An antibody Fv against DNA polymerase V, one change at a time and in pairs

The surface this antibody covered was made mostly of strands and loops, with arginines scattered across it and a stretch rich in methionine running toward the C-terminus. It belonged to DNA polymerase V from Enterobacterales, of which the sequence here may be only one domain. All structures and outcomes were computed rather than measured, with the effect of each change inferred from a predicted model of the complex.

The target sequence: MPRDYEIKGAFLQAISRDGRGRQVVTTGTFQRNLEAVNHIWTLQQCNQWIRREQNMFRELVTDGGENRTYALMNMGYVR

The starting Fv: VH: QVQLQQSRAELARPGASVKMSCKASGYTFAGYEMQWVKQRPGQALEWIGYILPYNSETKNNQKFKDKATLTADKSSSTAYMQLSSLTSDDSAVYYCARNGPGDDYWGQGTTLTVSS VL: DIVLTQSPAILSVTPGDSVSLSCRASQSVGDILHWYQQRSHESPRLLITYASTLQSGIPSRFSGNGSGTDFTLNINSVETEDFGMYFCQQGSSDPVTFGGGTKLEIK

This is the structural model for those sequences.
């Protein structure tokens, strides 16, 4: 709705590059960017939003915590 | 070792439908999106879309939303693409691909010829 | 749709030559531009991601550069196995699109 651009903006600003050059986002960085624009979400809420709204990003294998890492598919785009 | 084995070449008439397959081995089929790509002779690749076999979630290029239907069978580790209402423009090689971050694997392609 | 225009369409060279292939986007794609090789009668093969990141198993004679709208694939000292088609692909906007390709052929 009116604030959707802030949430997407927080996600886009969380995109960084890993050692293989991939576009990656961690849940923790997304959460911190949301806090900066007055959206106070849990890590779980952040993960739910990413899976729903940025489904071209694939979760990489991690230690199973809620601070997850996602990477963009090569035949994919940021939504 | 990852392998994607696609079904044999198809010959079809205009107006018909065809369903081609892509059998995966060497990895956990359900966990990776399967991409589909069209290539007409001497032309660019066109992205058709993908399916995630785990939950059958799909995303299609809008251009192909009424042309291509993507399905998957987890028990046989096989992805399928059905093309409907065939025309000569559908004559092409079709590839399946597992396009994960940082790597890629491609099937050998399935040639479709549509002729009257 | 973002149109990727590749030039030249055909590039004729002798093994040992160094070449550059161009890909130009109709609007900025940042650096979300990937390069594929396709040899005759083969499936595509990923060479470079994100304009400049060489993929594992790809010879170091391949390199890429560019951002925004103008991208280049470089091949230093072409080898006989390098002849074939080269495509760029953008991952910036829906839908994913590919360039029309450059055919690298023996002179």
């Amino acid at each position: 709705m009116p604030r959707d651009y802030e949430i997407k903006g927080a996600f886009l600003q969380a995109i960084s590059r890993d050692g293989r050059g991939r576009q990656v986002v961690t849940t923790g960085t997304f959460q911190r960017n949301l806090e900066a624009v007055n959206h106070i979400w849990t890590l779980q809420q952040c993960n739910q939003w990413i899976r729903r709204e940025q489904n071209m990003f694939r979760e990489l294998v991690t230690d199973g915590g809620e601070n997850r890492t996602y990477a963009l598919m090569n035949m994919g785009y940021v939504r | 070792q990852v392998q994607l084995q696609q079904s044999r070449a198809e010959l079809a008439r205009p107006g018909a439908s065809v369903k081609m397959s892509c059998k995966a081995s060497g990895y956990t089929f359900a966990g990776y999106e399967m991409q589909w790509v069209k290539q007409r002779p001497g032309q660019a690749l066109e992205w058709i879309g993908y399916i995630l076999p785990y939950n059958s979630e799909t995303k299609n290029n809008q251009k192909f939303k009424d042309k291509a239907t993507l399905t998957a069978d987890k028990s046989s580790s096989t992805a399928y693409m059905q093309l409907s209402s065939l025309t000569s423009d559908d004559s092409a090689v079709y590839y399946c691909a597992r396009n994960g971050p940082g790597d890629d694997y491609w099937g050998q392609g399935t040639t479709l010829t549509v002729s009257s | 749709d973002i149109v990727l225009t590749q030039s030249p369409a055909i590039l004729s060279v002798t093994p040992g030559d160094s070449v550059s292939l161009s890909c130009r986007a109709s609007q900025s794609v940042g650096d979300i531009l990937h390069w594929y090789q396709q040899r005759s009668h083969e499936s595509p093969r990923l060479l470079i991601t994100y304009a400049s990141t060489l993929q594992s198993g790809i010879p170091s004679r391949f390199s890429g550069n560019g951002s925004g709208t103008d991208f280049t694939l470089n091949i230093n000292s072409v080898e006989t196995e390098d002849f074939g088609m080269y495509f760029c692909q953008q991952g910036s906007s829906d839908p994913v699109t590919f360039g029309g390709g450059t055919k690298l052929e023996i002179k």

Heavy-chain residues carry the prefix H:, light-chain residues L:, and target residues none. Numbering is sequential along each chain and follows no antibody scheme. A script chose the changes and built each candidate on the best design so far, the incumbent.

In the starting model, the target loop from Met73 to Tyr77 reached between the two variable domains. Met75 lay against the framework residues H:Val37, H:Trp47, H:Trp106 and L:Phe98, while H:Gln35, H:Asn99, L:His34 and L:Gln89 hydrogen-bonded to the loop's backbone. On one flank the heavy chain met Asn55, Met56 and Arg58, and on the other the light chain covered Arg17 and Gly21 to Gln23.

The first candidate combined H:Lys59 to Leu with L:Val96 to Thr. The lysine, in CDR-H2, hydrogen-bonded to Tyr77 and sat near the like charge of Arg79, while the valine, in CDR-L3, rested on Met75 and Gly76. Introduced into the incumbent, the pair produced a large loss in predicted binding. The complex could not be modelled reliably, so there were no new contacts to read. Losing the bond to Tyr77 or putting a hydroxyl beside the methionine could each have been responsible.

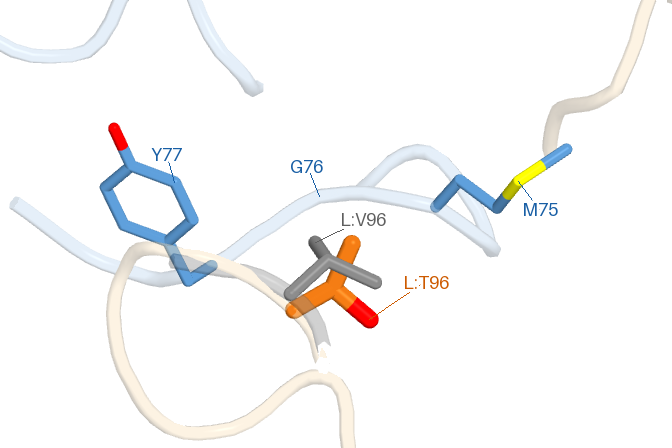
L:Val96 to Thr laid onto the earlier design's pose beside Met75, Gly76 and Tyr77, with the old side chain gray, the new one orange and target residues blue. The close-ups each come from a single predicted structure, whose polar contacts are dashed; the text goes by what most predictions agree on, which may be fewer bonds.

Next came L:Gly91 to Ile with L:Val96 to Asp, both in CDR-L3. The glycine only grazed Leu72 and Gly76 to Val78, and the valine still lay against Met75 and Gly76. This variant was predicted to associate far less readily than the incumbent, and it had no dependable docking. A carboxylate would be costly to bury beside methionine, and isoleucine may have crowded the loop. Both candidates so far had made L:Val96 more polar, though never on its own.

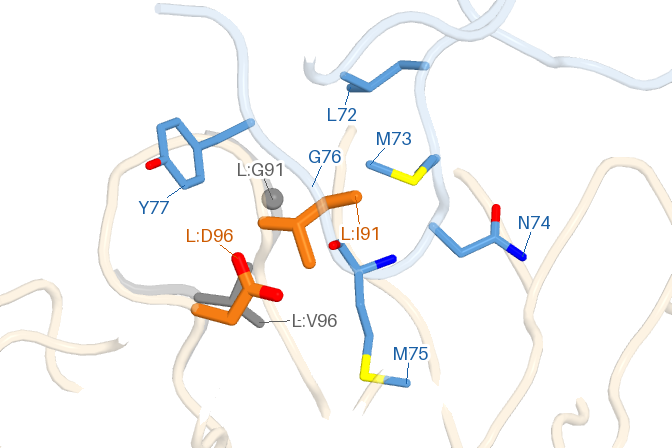
L:Gly91 to Ile and L:Val96 to Asp laid onto the earlier design's pose, with target residues Leu72 through Tyr77.

H:Asn99 to Phe was tried alone. This CDR-H3 asparagine touched Asn74 and Met75 and hydrogen-bonded to the Met75 backbone. The variant's predicted affinity came out far behind the incumbent's, with no trustworthy placement on the target. A phenyl ring cannot replace that hydrogen bond, and it was probably too bulky for a position so close to the loop.

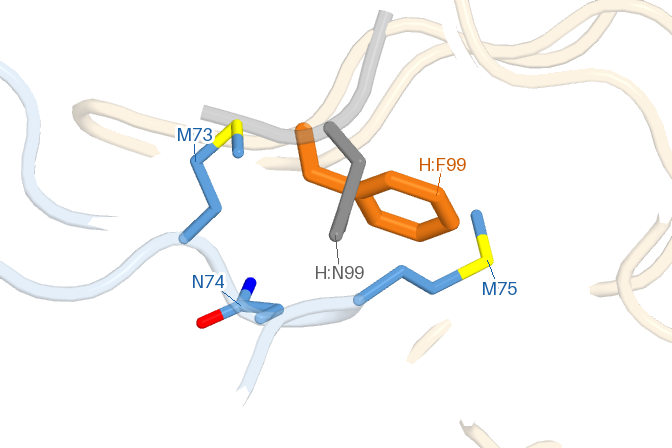
H:Asn99 to Phe laid onto the earlier design's pose, next to Met73, Asn74 and Met75.

Another candidate paired H:Tyr32 to Phe with H:Gly102 to Leu. The CDR-H1 tyrosine leaned on Arg58, and the CDR-H3 glycine brushed Arg22 and Asn74. Together the changes shifted predicted binding sharply for the worse, and the model gave no settled arrangement. Phenylalanine kept the ring, so my suspicion fell on the leucine, which added bulk and restricted the backbone of CDR-H3. The two were not separated, however.

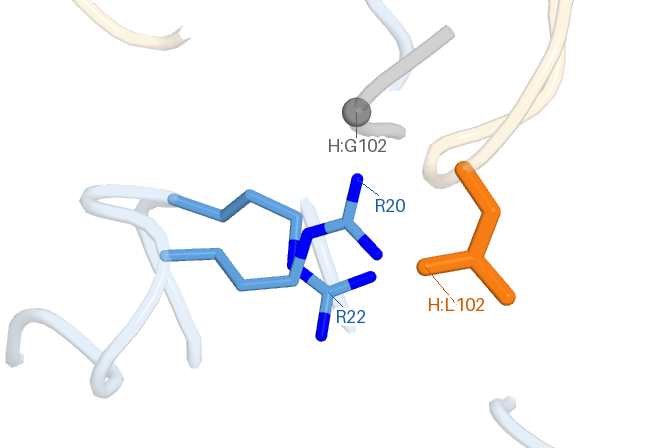
H:Gly102 to Leu, shown with Arg20 and Arg22 of the target.

L:Thr53 to Asn was then combined with L:Gly91 to Ala. The threonine, in CDR-L2, made only glancing contact with Arg20 and Gly21, as the glycine did with the C-terminal loop. Introduced into the incumbent, these changes produced a gain in predicted binding, and both were carried forward. The new residues still touched lightly, L:Asn53 at Arg20 and Gly21 and L:Ala91 at Asn74, Gly76 and Tyr77.

The clearer differences lay elsewhere. Arg58 gained a salt bridge from H:Asp103 and a hydrogen bond from the H:Pro101 backbone, although it also came near the positive H:Arg98. Meanwhile L:His34 lost its bond to the Asn74 backbone, H:Asn99 eased off Asn74, and L:Ile32 drew back from Gln23. A small resettling of the Fv may explain the gain, but neither change could be credited alone.

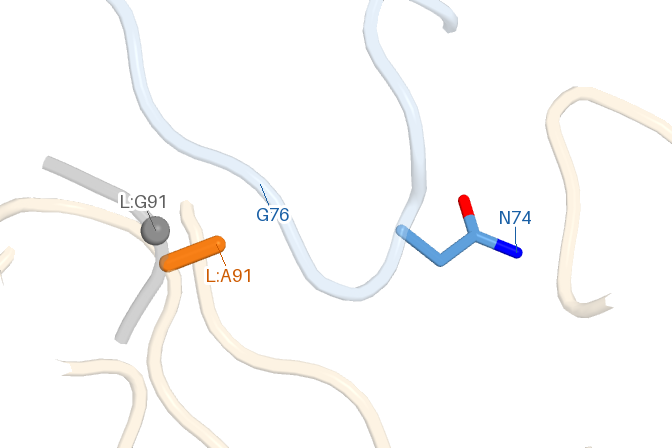
L:Gly91 to Ala, shown with Asn74 and Gly76 of the target.

In CDR-H3, H:Arg98 to Glu was tried with H:Asn99 to Leu. The arginine sat close to Arg58, while the asparagine touched Met75 and shared a main-chain hydrogen bond with Asn74. The variant was predicted to associate much less readily than the incumbent, and its position on the target was uncertain. Reversing the charge near Arg58 should have been electrostatically helpful, which pointed to the leucine. Like phenylalanine, it put a hydrophobic group against polar backbone.

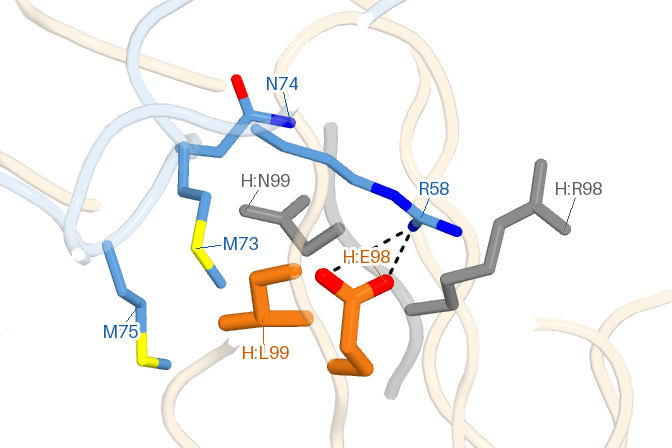
H:Asn99 to Leu and H:Arg98 to Glu, shown with Arg58, Met73, Asn74 and Met75.

H:Asp103 to Glu came with L:His34 to Arg. The aspartate formed the salt bridge to Arg58, and the CDR-L1 histidine lay against Asn74. Modelled affinity fell far short of the incumbent's, and no credible complex emerged. A long, charged arginine would plausibly fit badly in the cleft holding the loop, though the longer acid might also have disturbed the salt bridge.

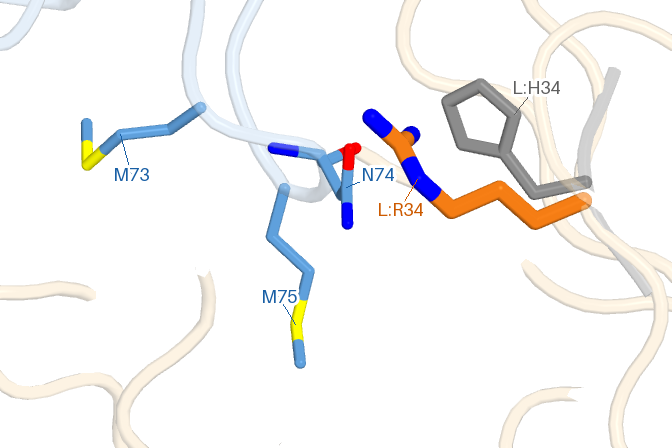
L:His34 to Arg laid onto the earlier design's pose, beside Met73, Asn74 and Met75.

L:Ile32 to Leu altered only the branching of a CDR-L1 side chain that by now just skimmed Arg17 and Gln23. Placed in the incumbent, it shifted predicted binding unfavorably. The leucine settled against Gln23, and CDR-H3 gained contacts with Asn74, including hydrogen bonds from the backbones of H:Gly100 and H:Asp103. However, L:Tyr50 lost its contact with Arg17. That may have mattered, but the contacts did not clearly explain the decline.

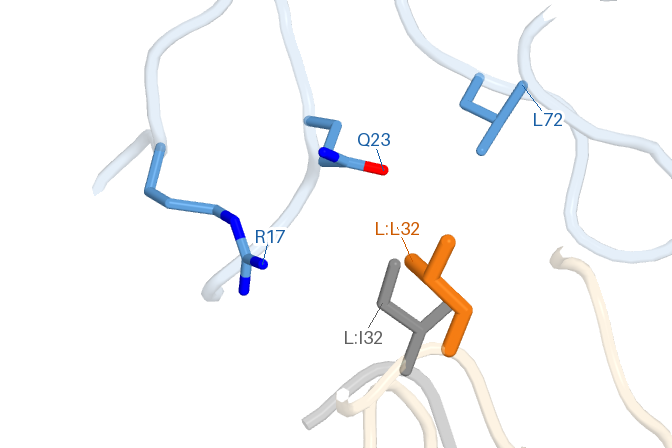
L:Ile32 to Leu, shown with Arg17, Gln23 and Leu72.

The following candidate carried L:Tyr50 to Asp and L:Ser93 to Leu. The CDR-L2 tyrosine spread across Arg17, Gly21, Arg22 and Gln23 and hydrogen-bonded to Gln23, whereas the CDR-L3 serine scarcely reached Tyr77. The pair produced a large loss in computed binding and left the docking unresolved. An acid might seem to suit those arginines, but it could not cover the strand as a ring did. That was the likelier cause, though the leucine was not excluded.

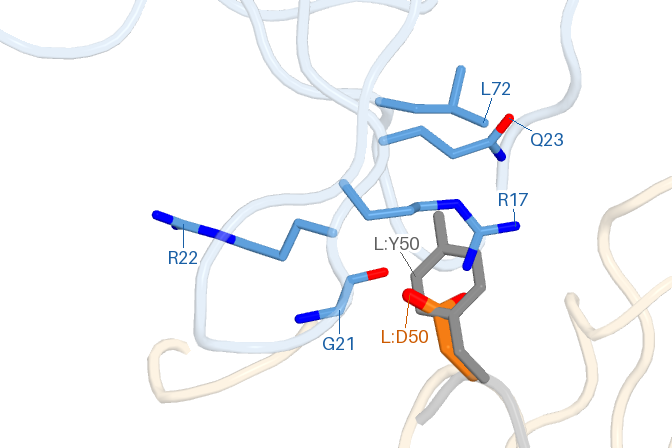
L:Tyr50 to Asp laid onto the earlier design's pose, with Arg17, Gly21, Arg22, Gln23 and Leu72.

H:Tyr50 to Ile was combined with H:Arg98 to Glu. This tyrosine, in CDR-H2, hydrogen-bonded to the side chain and backbone of Asn55 and lay on Met56 and Met73, while the arginine still faced Arg58. The variant was predicted to associate about as readily as the incumbent, which stayed in place. Isoleucine kept only the Met73 contact, and H:Glu98 made a salt bridge with Arg58. L:His34 regained its bond to the Asn74 backbone, while the bonds from H:Lys59 to Tyr77 and H:Pro101 to Arg58 disappeared. Gains and losses may have cancelled. Since H:Glu98 was tolerated here, the earlier suspicion of H:Leu99 grew stronger.

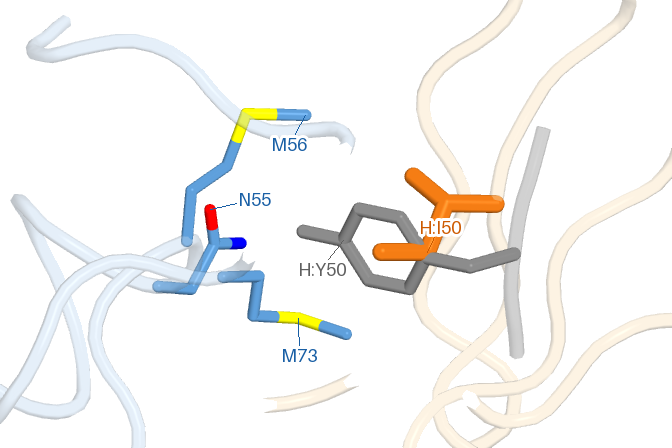
H:Tyr50 to Ile, shown with Asn55, Met56 and Met73.

Then H:Tyr32 to Glu was paired with H:Asn99 to Asp. The tyrosine rested on Arg58, and the asparagine retained its Met75 contact and main-chain bond with Asn74. Predicted affinity came out far ahead, and this candidate became the incumbent. H:Asp99 formed a salt bridge and a backbone hydrogen bond to Arg58, bonded to the backbone of Asn74 and Met75, and stayed against Met75. H:Glu32 only grazed Arg58. The backbones of H:Glu33 and H:Gly100 picked up bonds to Arg58 and Asn74 respectively, while H:Pro101 and H:Asp103 gave up their polar links to Arg58.

Aspartate kept the size and polarity of asparagine, which phenylalanine and leucine had not, and added a charge complementary to the arginine. The contacts therefore suggested it was the main contributor, but no candidate isolated it from H:Glu32.

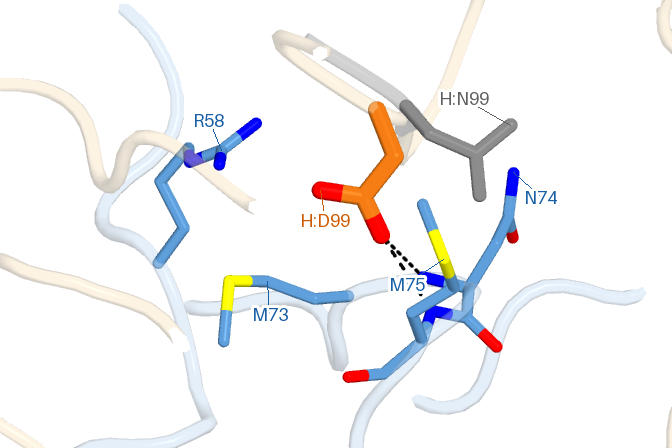
H:Asn99 to Asp, shown with Arg58, Met73, Asn74 and Met75.

H:Glu33 to Ala removed a CDR-H1 side chain that lay on Met73 and formed a salt bridge with Arg58, to which its backbone also bonded. Placed in the incumbent, the change shifted predicted binding favorably and was kept. The alanine hardly touched either residue. H:Leu52 moved against Asn55, L:His34 bonded to the Asn74 backbone, and H:Arg98 no longer sat near Arg58. The bonds from H:Lys59 to Tyr77 and from the H:Asp99 backbone to Arg58 were lost. With acids now at H:32 and H:99, the glutamate may have been surplus charge, costing more to bury than its salt bridge returned.

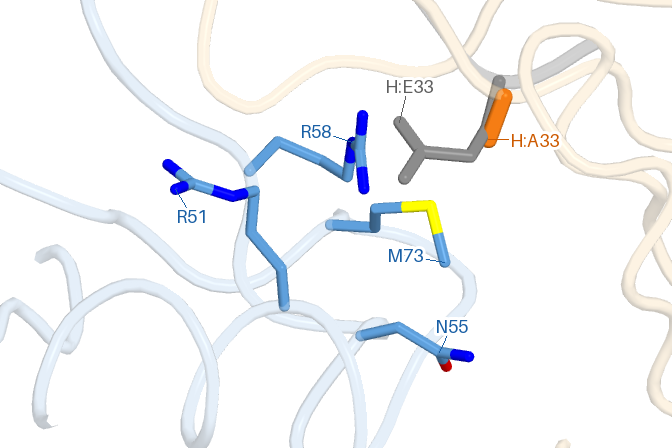
H:Glu33 to Ala, shown with Arg51, Asn55, Arg58 and Met73.

H:Gly31 to Asp was tried with H:Pro101 to Val. The CDR-H1 glycine hydrogen-bonded to Arg58 through its backbone, and the CDR-H3 proline sat on Leu60 and Ala71. Introduced into the incumbent, they produced a loss in predicted binding. The aspartate made only faint contact with Arg58. Valine kept the proline's contacts and reached Arg58, as did H:Leu52, but H:Asp99 and L:Phe98 both came away from Met75. Contact at the edge seemed to have been bought by loosening the center, though either change could have done it.

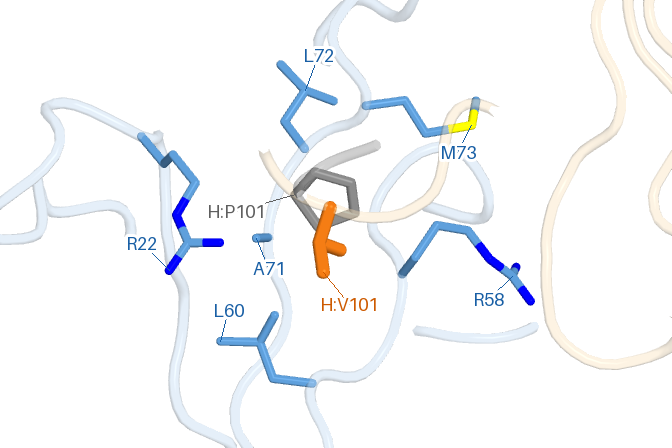
H:Pro101 to Val, shown with Arg22, Arg58, Leu60, Ala71, Leu72 and Met73.

H:Lys59 to Asn revisited a residue that now only brushed Met56 and Tyr77. The variant was predicted to associate about as readily as the incumbent and was not adopted. Asparagine was similarly peripheral, grazing those residues and Arg79. The lysine appeared dispensable in this background, which did not settle whether leucine had been harmful earlier, when there was a hydrogen bond to lose.

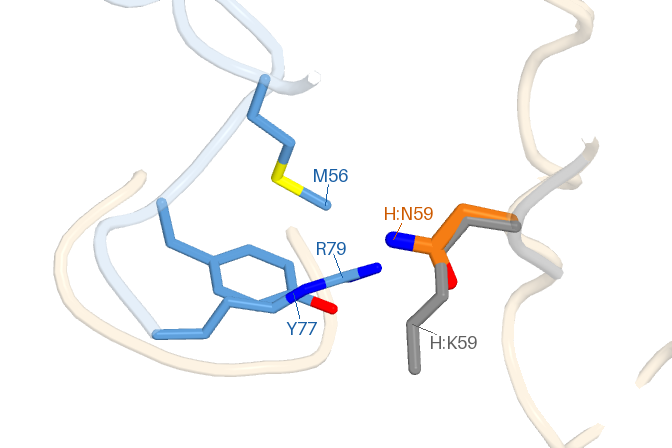
H:Lys59 to Asn, shown with Met56, Tyr77 and Arg79.

H:Glu57 to Asp was combined with H:Gly100 to Pro. The CDR-H2 glutamate hydrogen-bonded to Asn55, and the CDR-H3 glycine lightly touched Met73 and Asn74. Computed affinity came out about even, so the incumbent stood. The shorter acid lost its bond to Asn55, and the proline merely skimmed Asn74. New contacts from H:Lys59 to Met56 and a hydrogen bond from H:Asp99 to Asn74 may have compensated.

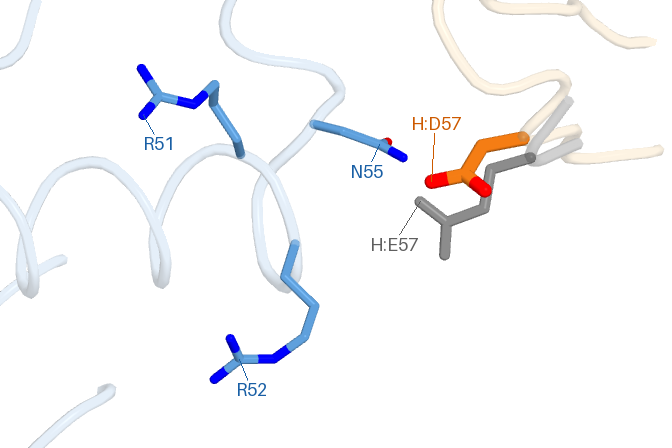
H:Glu57 to Asp, shown with Arg51, Arg52 and Asn55.

The best design overall was thus the one completed by H:Glu33 to Ala, which also carried H:Tyr32 to Glu, H:Asn99 to Asp, L:Thr53 to Asn and L:Gly91 to Ala. It was predicted to bind far better than the starting Fv, with a confidently modelled interface in which L:Asn53 now bonded to the Arg20 backbone.

Its sequence: VH: QVQLQQSRAELARPGASVKMSCKASGYTFAGEAMQWVKQRPGQALEWIGYILPYNSETKNNQKFKDKATLTADKSSSTAYMQLSSLTSDDSAVYYCARDGPGDDYWGQGTTLTVSS VL: DIVLTQSPAILSVTPGDSVSLSCRASQSVGDILHWYQQRSHESPRLLITYASNLQSGIPSRFSGNGSGTDFTLNINSVETEDFGMYFCQQASSDPVTFGGGTKLEIK

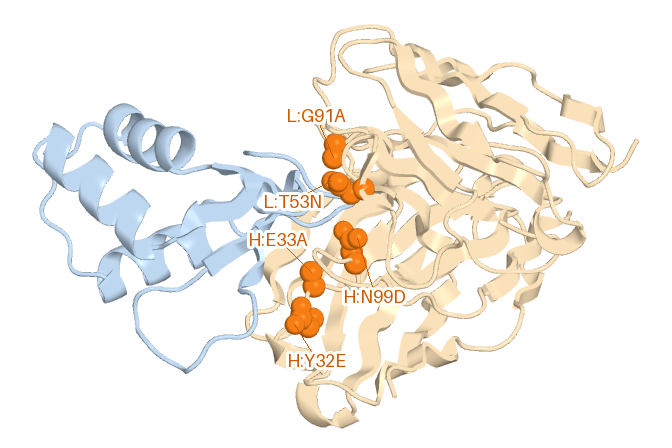
The whole final complex, with the target pale blue, the binder pale orange and the side chains that differ from the start as orange spheres.

The predictions favored, above all, a close fit around the loop from Met73 to Tyr77. Met75 was held by the hydrophobic side chains of H:Val37, H:Trp47, H:Trp106, L:Val96 and L:Phe98, and the loop's backbone by the polar H:Gln35, L:His34, L:Gln89 and H:Asp99. A short polar residue was preferred at H:99, with aspartate faring best alongside H:Glu32, and small residues suited H:33 and L:91. On the flanks, the best model kept an aromatic L:Tyr50 across Arg17 and Gly21 to Gln23, with L:Ile32 nearby. It also had L:Asp31 paired with Arg17, L:Asp94 bonded to Tyr77, and H:Pro101 on Leu60 and Ala71. There was more latitude in CDR-H2, at H:50, H:57 and H:59.

The clearest thing to avoid was a bulky hydrophobic residue at H:99. On the weaker evidence of paired changes, the predictions also disfavored polar residues at L:96, large ones at L:34, L:91 or H:102, and loss of the L:Tyr50 ring. Negative charge near Arg58 was favored only up to a point, and a further acid there seemed worth less than keeping Met75 well seated.